The target was a bacterial peptidase S24/S26A/S26B/S26C domain-containing protein: MNNTGCSAGTTEPFALRVIGDSMSPEFENGNIIIIDPAVPATHEAYVVIDYGGEILFGQYRVDEGRQWLHYLNPEHESIELLSQFEVKGVVIQRSTGRRKDLKHYNYSANQH

The starting design was a 67-residue minibinder: SIEYRPTEQRIGDKVILFLLVKENGQWVYAGVEKTYDKNGNVLESQEEFKSEEEKRVFEEFERRVLQ

Backbone model:
């Protein structure tokens, strides 16, 4: 949730700094990610979710009807999403800390 | 004119401020961030302001968040 969260800001992108190494090597500790609440969370999208009151960052996966928050770093166990969660948004951009070092994420190929 | 969007992330007792800029219809990270402890002391910063306008927008937001 960005700093405008008491108003109509839920559809506008916001930034987060990645903490920890659970999504390494694609997302390293200290990277900046831009999150777009308006992009649908589809299979394999990188998402920020509210799960049980905790804000978590991972890859959303659906496997035979089961939903997971998958961590790209294999040293971290994926979490099966067995209770209600809220998708805060989908990662559309990653920066390694400088304005020119941006990667854009486009999920149009994953539309259903 | 150029559109800016400052945002914040709260982690425990710390706050990180970011600046986004709208380029070609898309919000992108502007290369500006600053981290504060609970008392408003700067813990670390990266401030690659492209213009005085960027600096003024960010500092106005900083002032509002830290008051």
């Amino acid at each position: 949730m960005n700093n405008t969260g008491c108003s109509a800001g839920t559809t506008e992108p916001f930034a987060l700094r990645v903490i920890g190494d659970s999504m390494s090597p694609e997302f390293e500790n200290g990277n900046i990610i831009i999150i777009d609440p308006a992009v649908p969370a589809t299979h394999e999208a990188y998402v920020v979710i509210d799960y049980g009151g905790e804000i978590l960052f991972g890859q959303y996966r659906v496997d035979e009807g089961r939903q997971w928050l998958h961590y790209l770093n294999p040293e971290h166990e994926s979490i099966e999403l067995l209770s209600q969660f809220e998708v805060k948004g989908v990662v559309i951009q990653r920066s390694t800390g400088r304005r020119k070092d941006l990667k854009h994420y486009n999920y149009s190929a994953n539309q259903h | 004119s150029i559109e800016y969007r400052p945002t914040e992330q709260r982690i425990g007792d710390k706050v990180i401020l970011f600046l986004l800029v709208k380029e070609n219809g898309q919000w992108v990270y502007a290369g500006v961030e600053k981290t504060y402890d609970k008392n408003g002391n700067v813990l670390e910063s990266q401030e690659e302001f492209k213009s005085e306008e960027e600096k003024r927008v960010f500092e106005e937001f900083e002032r509002r968040v830290l008051q």

The site combined nonpolar strand residues of the target, including F14, A15, L16, I32 and I34, with positive charge from R17 on a strand and R98 and R99 in a loop. The starting binder covered it mainly with its own strands, laying F18, L20 and Y29 on the nonpolar surface. Binder E33 and E44 formed salt bridges with target R17, and the backbone of binder Y29 hydrogen-bonded to target Q93. All structures and effects described here were computed, not measured.

## Candidate 1: E33F

Predicted affinity rose with E33F. On the binder's fourth strand, glutamate's salt bridge with target R17 gave way to phenylalanine packing against the same residue. An aromatic ring can lie against arginine's flat, charged end, and binder E44 still supplied a countercharge, which may explain why the exchange paid off. E33F was carried forward.

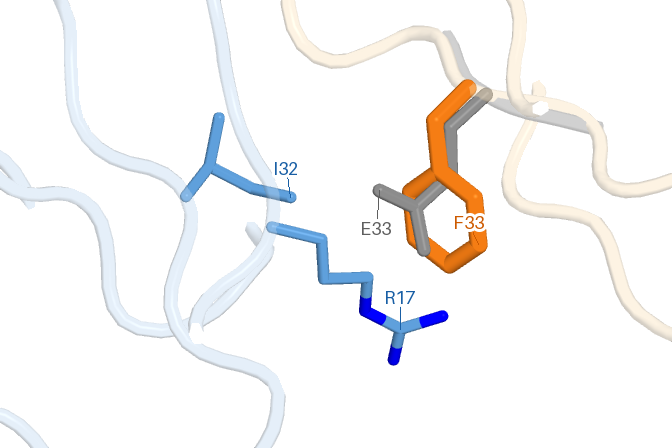
E33F beside target R17 and I32, with the old side chain in gray, the new one in orange and target residues in blue. In every panel, a dashed line is a polar contact in that particular model; some don't hold up in repeat predictions, and the text doesn't count them.

## Candidate 2: R10S/F18Q

R10S/F18Q was predicted to weaken binding greatly compared with the best design so far. Binder position 10 had no steady target contact either way. On the second strand, F18 had rested against target A15, L16, R17 and I32, whereas glutamine met only F14 and A15. Losing the ring was the likelier cause, although the mutations were not separated.

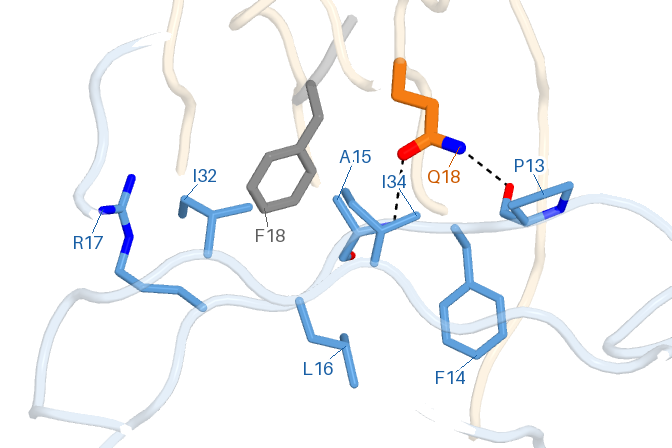
F18Q among target residues P13 to R17, I32 and I34.

## Candidate 3: F33I

F33I was expected to hurt. Isoleucine preserved the packing against target R17 and even added I32, so the contacts alone did not explain the decline. Possibly a flat ring suited the arginine better than a branched aliphatic group did. F33 stayed.

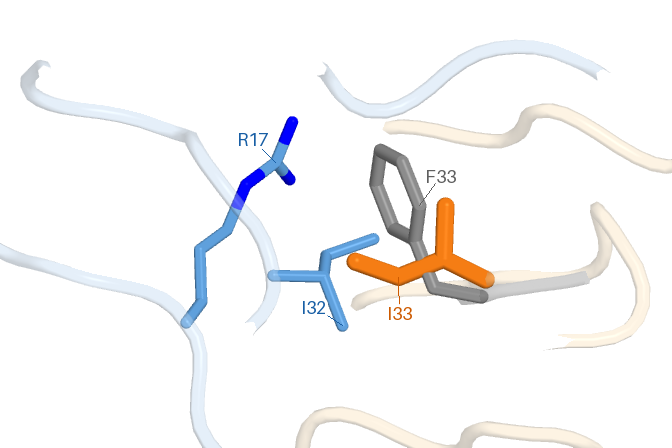
F33I with target R17 and I32.

## Candidate 4: Y29L/F33I

The Y29L/F33I candidate was expected to be a weaker binder. From the third strand, Y29 had spread across target I32, I34, S95 and L102 while making its backbone hydrogen bond to Q93. Leucine retained only I32, and binder positions 18 and 33 both lost touch with target R17. Since F33I was unfavorable alone, the share due to Y29L was unclear.

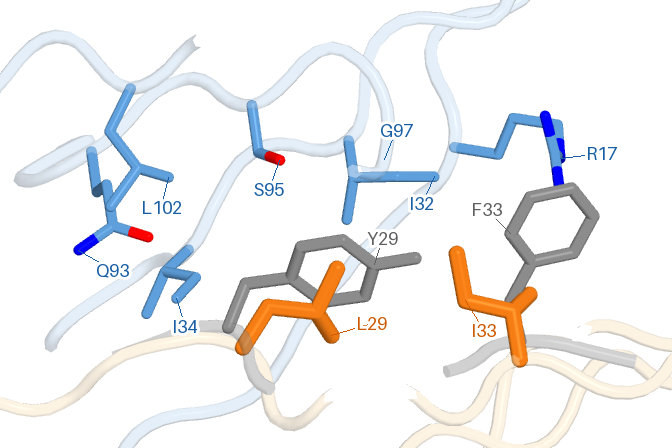
Y29L/F33I with target residues including R17, I32, I34, S95 and L102.

## Candidate 5: V21A/K50E

Predicted affinity probably fell with V21A/K50E. Alanine gave up a glancing contact between the binder's second strand and target R99. In a binder loop, K50E replaced a positive charge near that arginine with a salt bridge, normally an attractive exchange. The contacts therefore offered no clear reason for a loss, and neither mutation was kept.

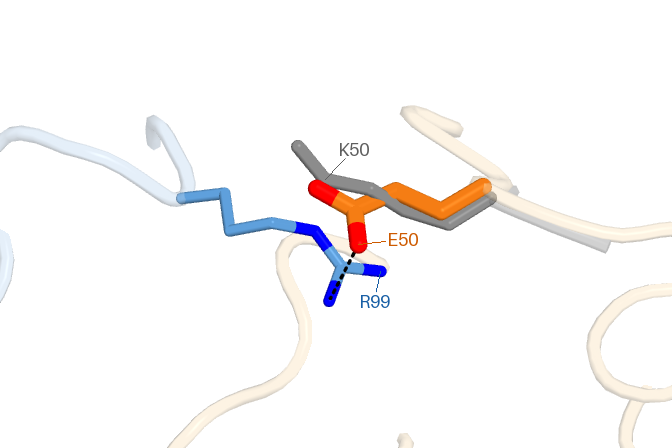
K50E next to target R99.

## Candidate 6: E48R

E48R was predicted to be damaging. In the best design so far, this loop glutamate packed against target R98, formed a salt bridge with it and hydrogen-bonded to the backbone of R99. Arginine only grazed target G97 and R98, as might be expected of a positive side chain facing an already positive loop.

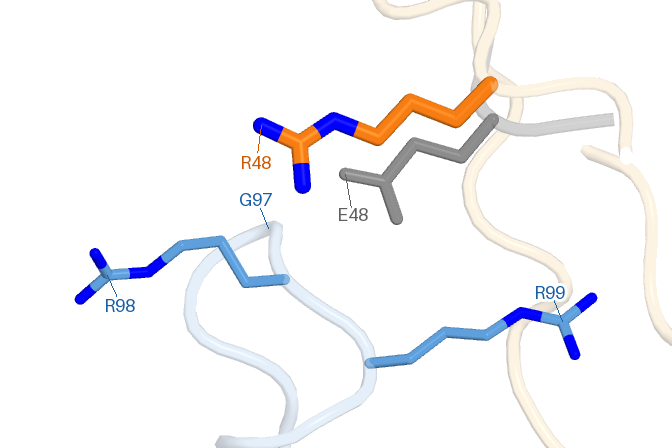
E48R beside target G97, R98 and R99.

## Candidate 7: A30Q

A30Q was expected to hurt badly. The binder's loop alanine had made a backbone hydrogen bond to target R99. Glutamine kept it and added packing and further hydrogen bonding there, but binder E23 lost its salt bridge to the same arginine. The larger side chain may have displaced R99 from a favorable arrangement; added contacts need not mean a better fit.

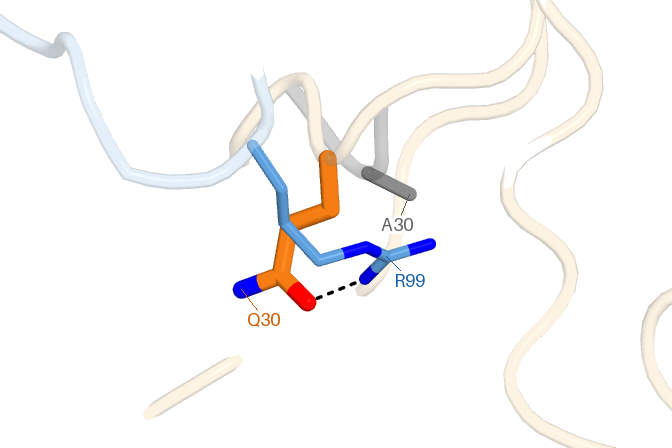
A30Q with target R99.

## Candidate 8: A30P

A30P was predicted to weaken binding. The backbone hydrogen bond to target R99 disappeared, leaving only a faint contact, and binder E48 lost its salt bridge with target R98. Proline lacks an amide hydrogen and restricts backbone shape, either of which could have disturbed this loop. Alanine remained.

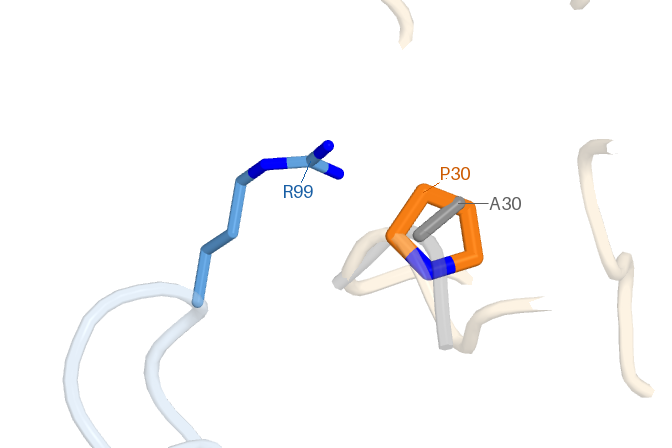
A30P next to target R99.

## Candidate 9: Q46D

With Q46D, predicted affinity fell. Glutamine on the fifth strand had hydrogen-bonded to the backbone of target G97 and leaned against R98. Aspartate scarcely reached G97, and links from binder E23 and E48 to target R99 were also lost. Its charge suited the region, but the side chain was probably too short.

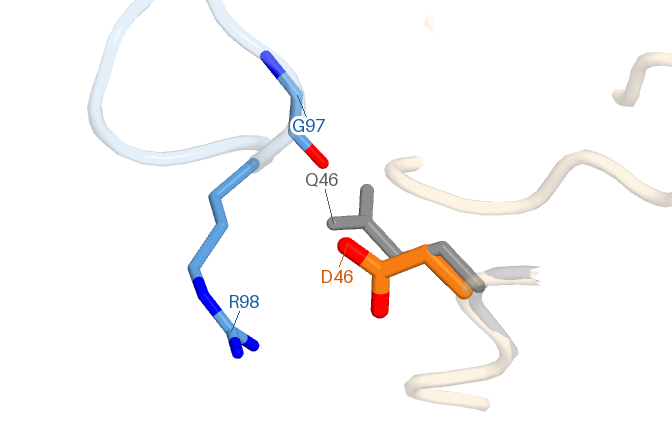
Q46D beside target G97 and R98.

## Candidate 10: F18E

F18E was predicted to be severely damaging. The binder could no longer be placed on the target with confidence, so no new contacts could be described. Phenylalanine had covered target A15, L16, R17 and I32. Despite the nearby arginine, burying a carboxylate on this largely nonpolar patch was probably costly.

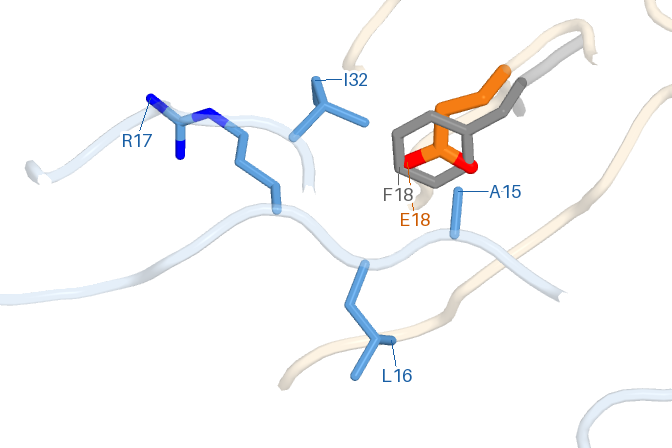
F18E with target A15, L16, R17 and I32.

## Candidate 11: F18V/W27I

F18V/W27I was expected to give a much weaker binder. On the third strand, isoleucine preserved tryptophan's packing against target P13 and its backbone hydrogen bond to Q93. Valine at binder position 18, however, reached only target A15, while first-strand R5 and T7 lost their earlier packing. This suggested an underfilled patch at position 18, without excluding a cost from W27I.

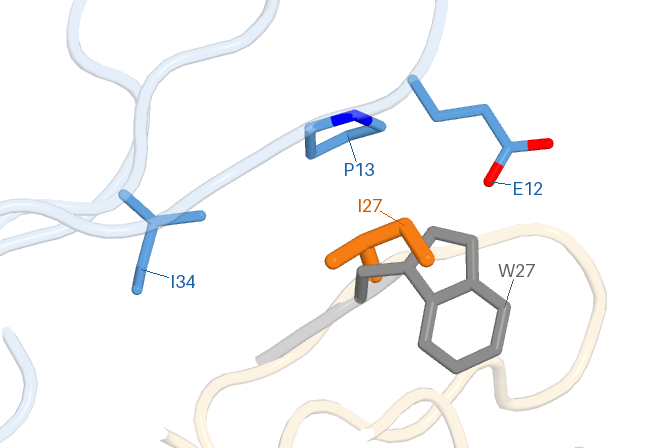
W27I among target E12, P13 and I34.

## Candidate 12: R5P

R5P lowered predicted affinity. The first-strand arginine had lain against target E12 and hydrogen-bonded to the backbone of P13, whereas proline made no lasting contact. Beyond removing those interactions, proline may have distorted the strand, since it fits poorly into regular sheet hydrogen bonding.

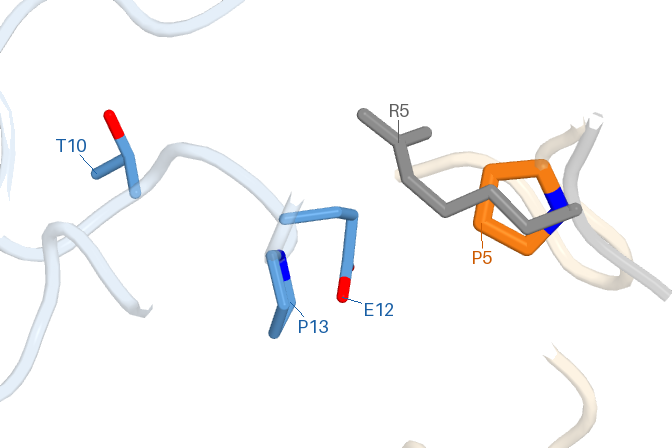
R5P near target T10, E12 and P13.

## Candidate 13: Y29H/F33L

Y29H/F33L was predicted to weaken binding sharply. Histidine contacted target I32 and G97 and kept the backbone bond to Q93, but lost tyrosine's reach to I34, S95 and L102. Leucine met target R17 and I32, much as isoleucine had, and binder E48 lost its salt bridge with target R98. Shrinking one ring and removing the other could both have contributed.

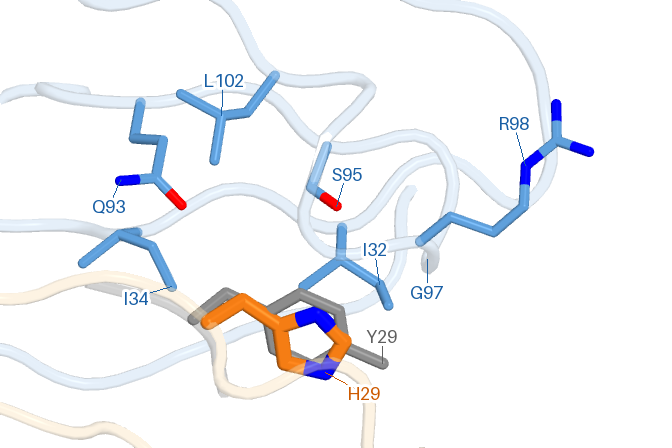
Y29H with target residues including I32, I34, S95, G97 and L102.

## Candidate 14: E8V/Q46E

E8V/Q46E was predicted to strengthen binding. Position 8, on the binder's first strand, had no steady target contact before or after. At position 46, glutamate gave up the hydrogen bond to the backbone of target G97 but packed against both G97 and R98.

Unlike aspartate, glutamate retained glutamine's length while bringing negative charge to the positive loop, a plausible source of the gain. Valine favors strands and may also have helped, so neither mutation could take sole credit. Both joined E33F in the best design so far.

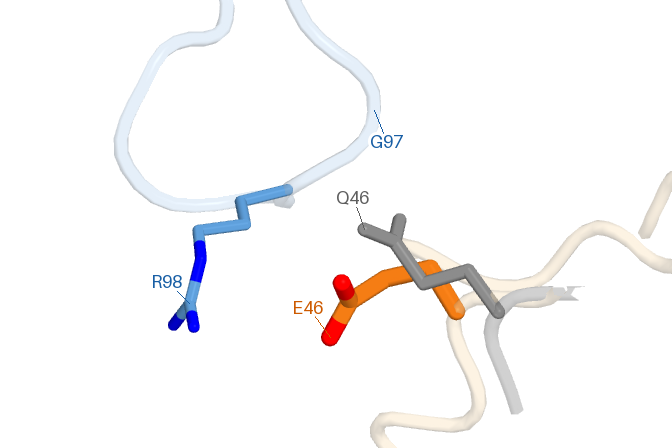
Q46E beside target G97 and R98.

## Candidate 15: I16D

I16D was predicted to be tolerated, with essentially no change from the new best design. The second-strand isoleucine had packed against target R17, which aspartate only brushed, and packing shifted around binder T7, F18 and L20. Either the original contact mattered little or attraction to the arginine offset its loss. I16 was retained.

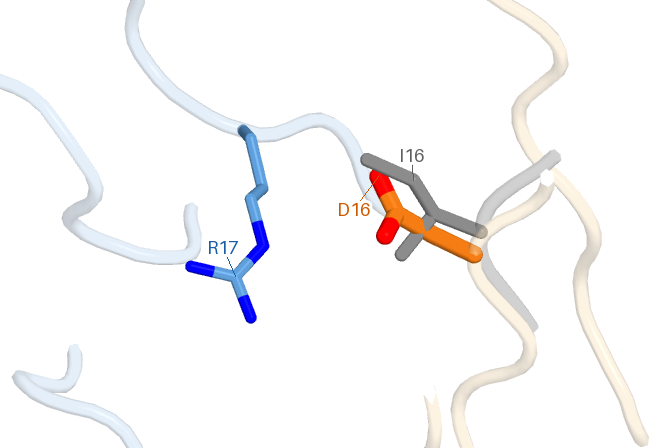
I16D next to target R17.

## Candidate 16: V28W/E48Y

Predicted affinity fell steeply with V28W/E48Y. On the third strand, valine had rested on target Q93, while the bulkier tryptophan met L102 instead. Tyrosine at binder position 48 lost glutamate's contacts with target R98 and R99 and found no steady replacement. That echoed E48R, although tryptophan may have added its own penalty.

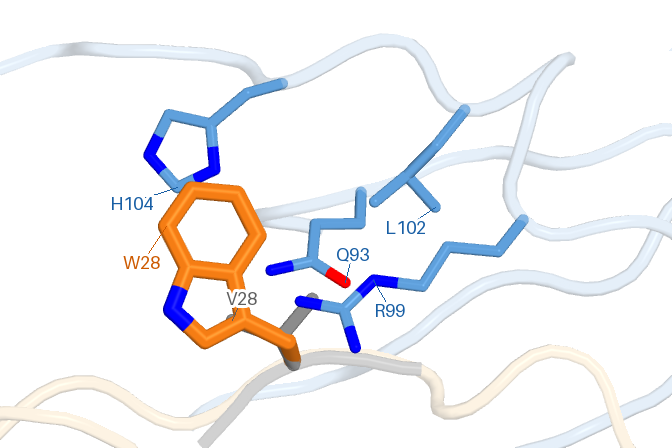
V28W among target Q93, R99, L102 and H104.

## Candidate 17: Y29L

Y29L, now made alone, was expected to hurt greatly. Leucine held on to target I32 and G97 and the backbone bond to Q93. It lost I34, S95 and L102, along with the hydrogen bond to the G97 backbone, and binder E46 came away from target G97 and R98. Tyrosine's long ring and hydroxyl apparently linked the target's nonpolar strands to its loop in a way leucine could not.

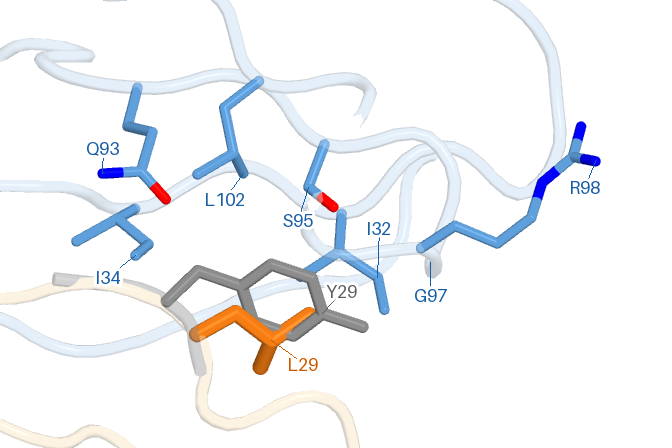
Y29L with target residues including I32, I34, S95, G97 and L102.

## Candidate 18: F18V/E44D

The F18V/E44D candidate was expected to be a weaker binder. Aspartate on the fifth strand preserved the salt bridge with target R17, but valine again touched only target A15. The binder shifted, its T7 leaving target F14 and taking over binder R5's packing on target E12 and hydrogen bond to P13. The missing ring seemed the likelier cause, though E44D was never tried alone.

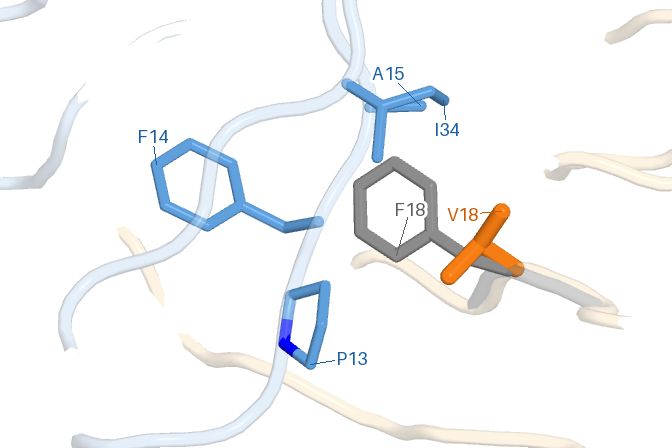
F18V near target P13, F14, A15 and I34, with the old binder laid onto the new pose.

## Candidate 19: F33I/E44R

F33I/E44R was predicted to be highly damaging. Isoleucine kept contact with target R17 and I32 but lost G97, which phenylalanine had reached in the best design so far. E44R replaced the salt bridge to target R17 with a nearby positive charge. Repulsion probably compounded the cost already seen for F33I, despite new contacts with target R99 elsewhere.

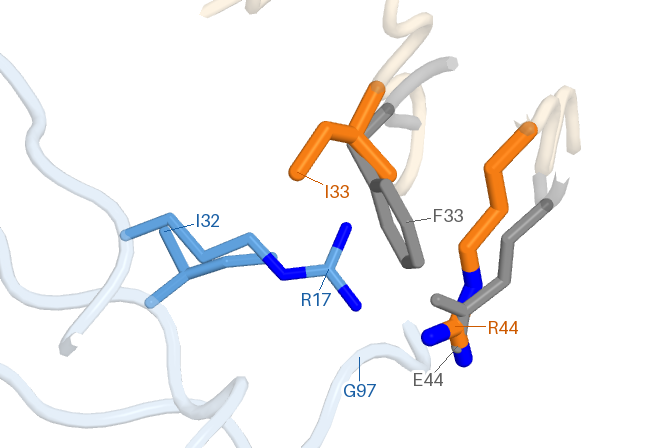
F33I/E44R with target R17, I32 and G97.

## The resulting design

The best design overall was candidate 14, carrying E8V/E33F/Q46E, and it was expected to be a much stronger binder than the starting design. Its interface was modelled with confidence, and its sequence was: SIEYRPTVQRIGDKVILFLLVKENGQWVYAGVFKTYDKNGNVLESEEEFKSEEEKRVFEEFERRVLQ

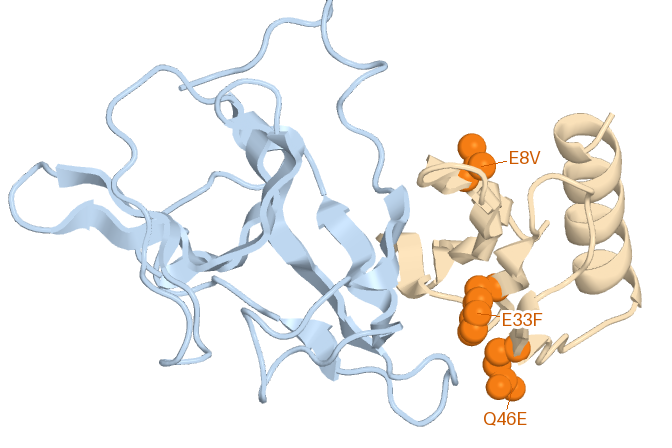
The final complex, with the target in pale blue, the binder in pale orange and side chains that differ from the start as orange spheres.

The predictions favored an aromatic center on the binder: F18 over target A15, L16, R17 and I32, Y29 stretching from target I32 and I34 to the G97 loop, and F33 against target R17. Every candidate that replaced one of these rings fared worse, even when the substitute was hydrophobic.

Around that center, they favored acidic side chains long enough to reach the target's arginines, with binder E44 facing R17 and binder E46 and E48 facing the loop bearing R98. They also preferred a small alanine at binder position 30, and arginine over proline at position 5, while position 16 accepted aspartate. The changes to avoid, by these predictions, were polar or smaller residues in the aromatic center, positive charge at positions 44 and 48, a shortened side chain at 46, extra bulk at 30, and proline at 5 or 30.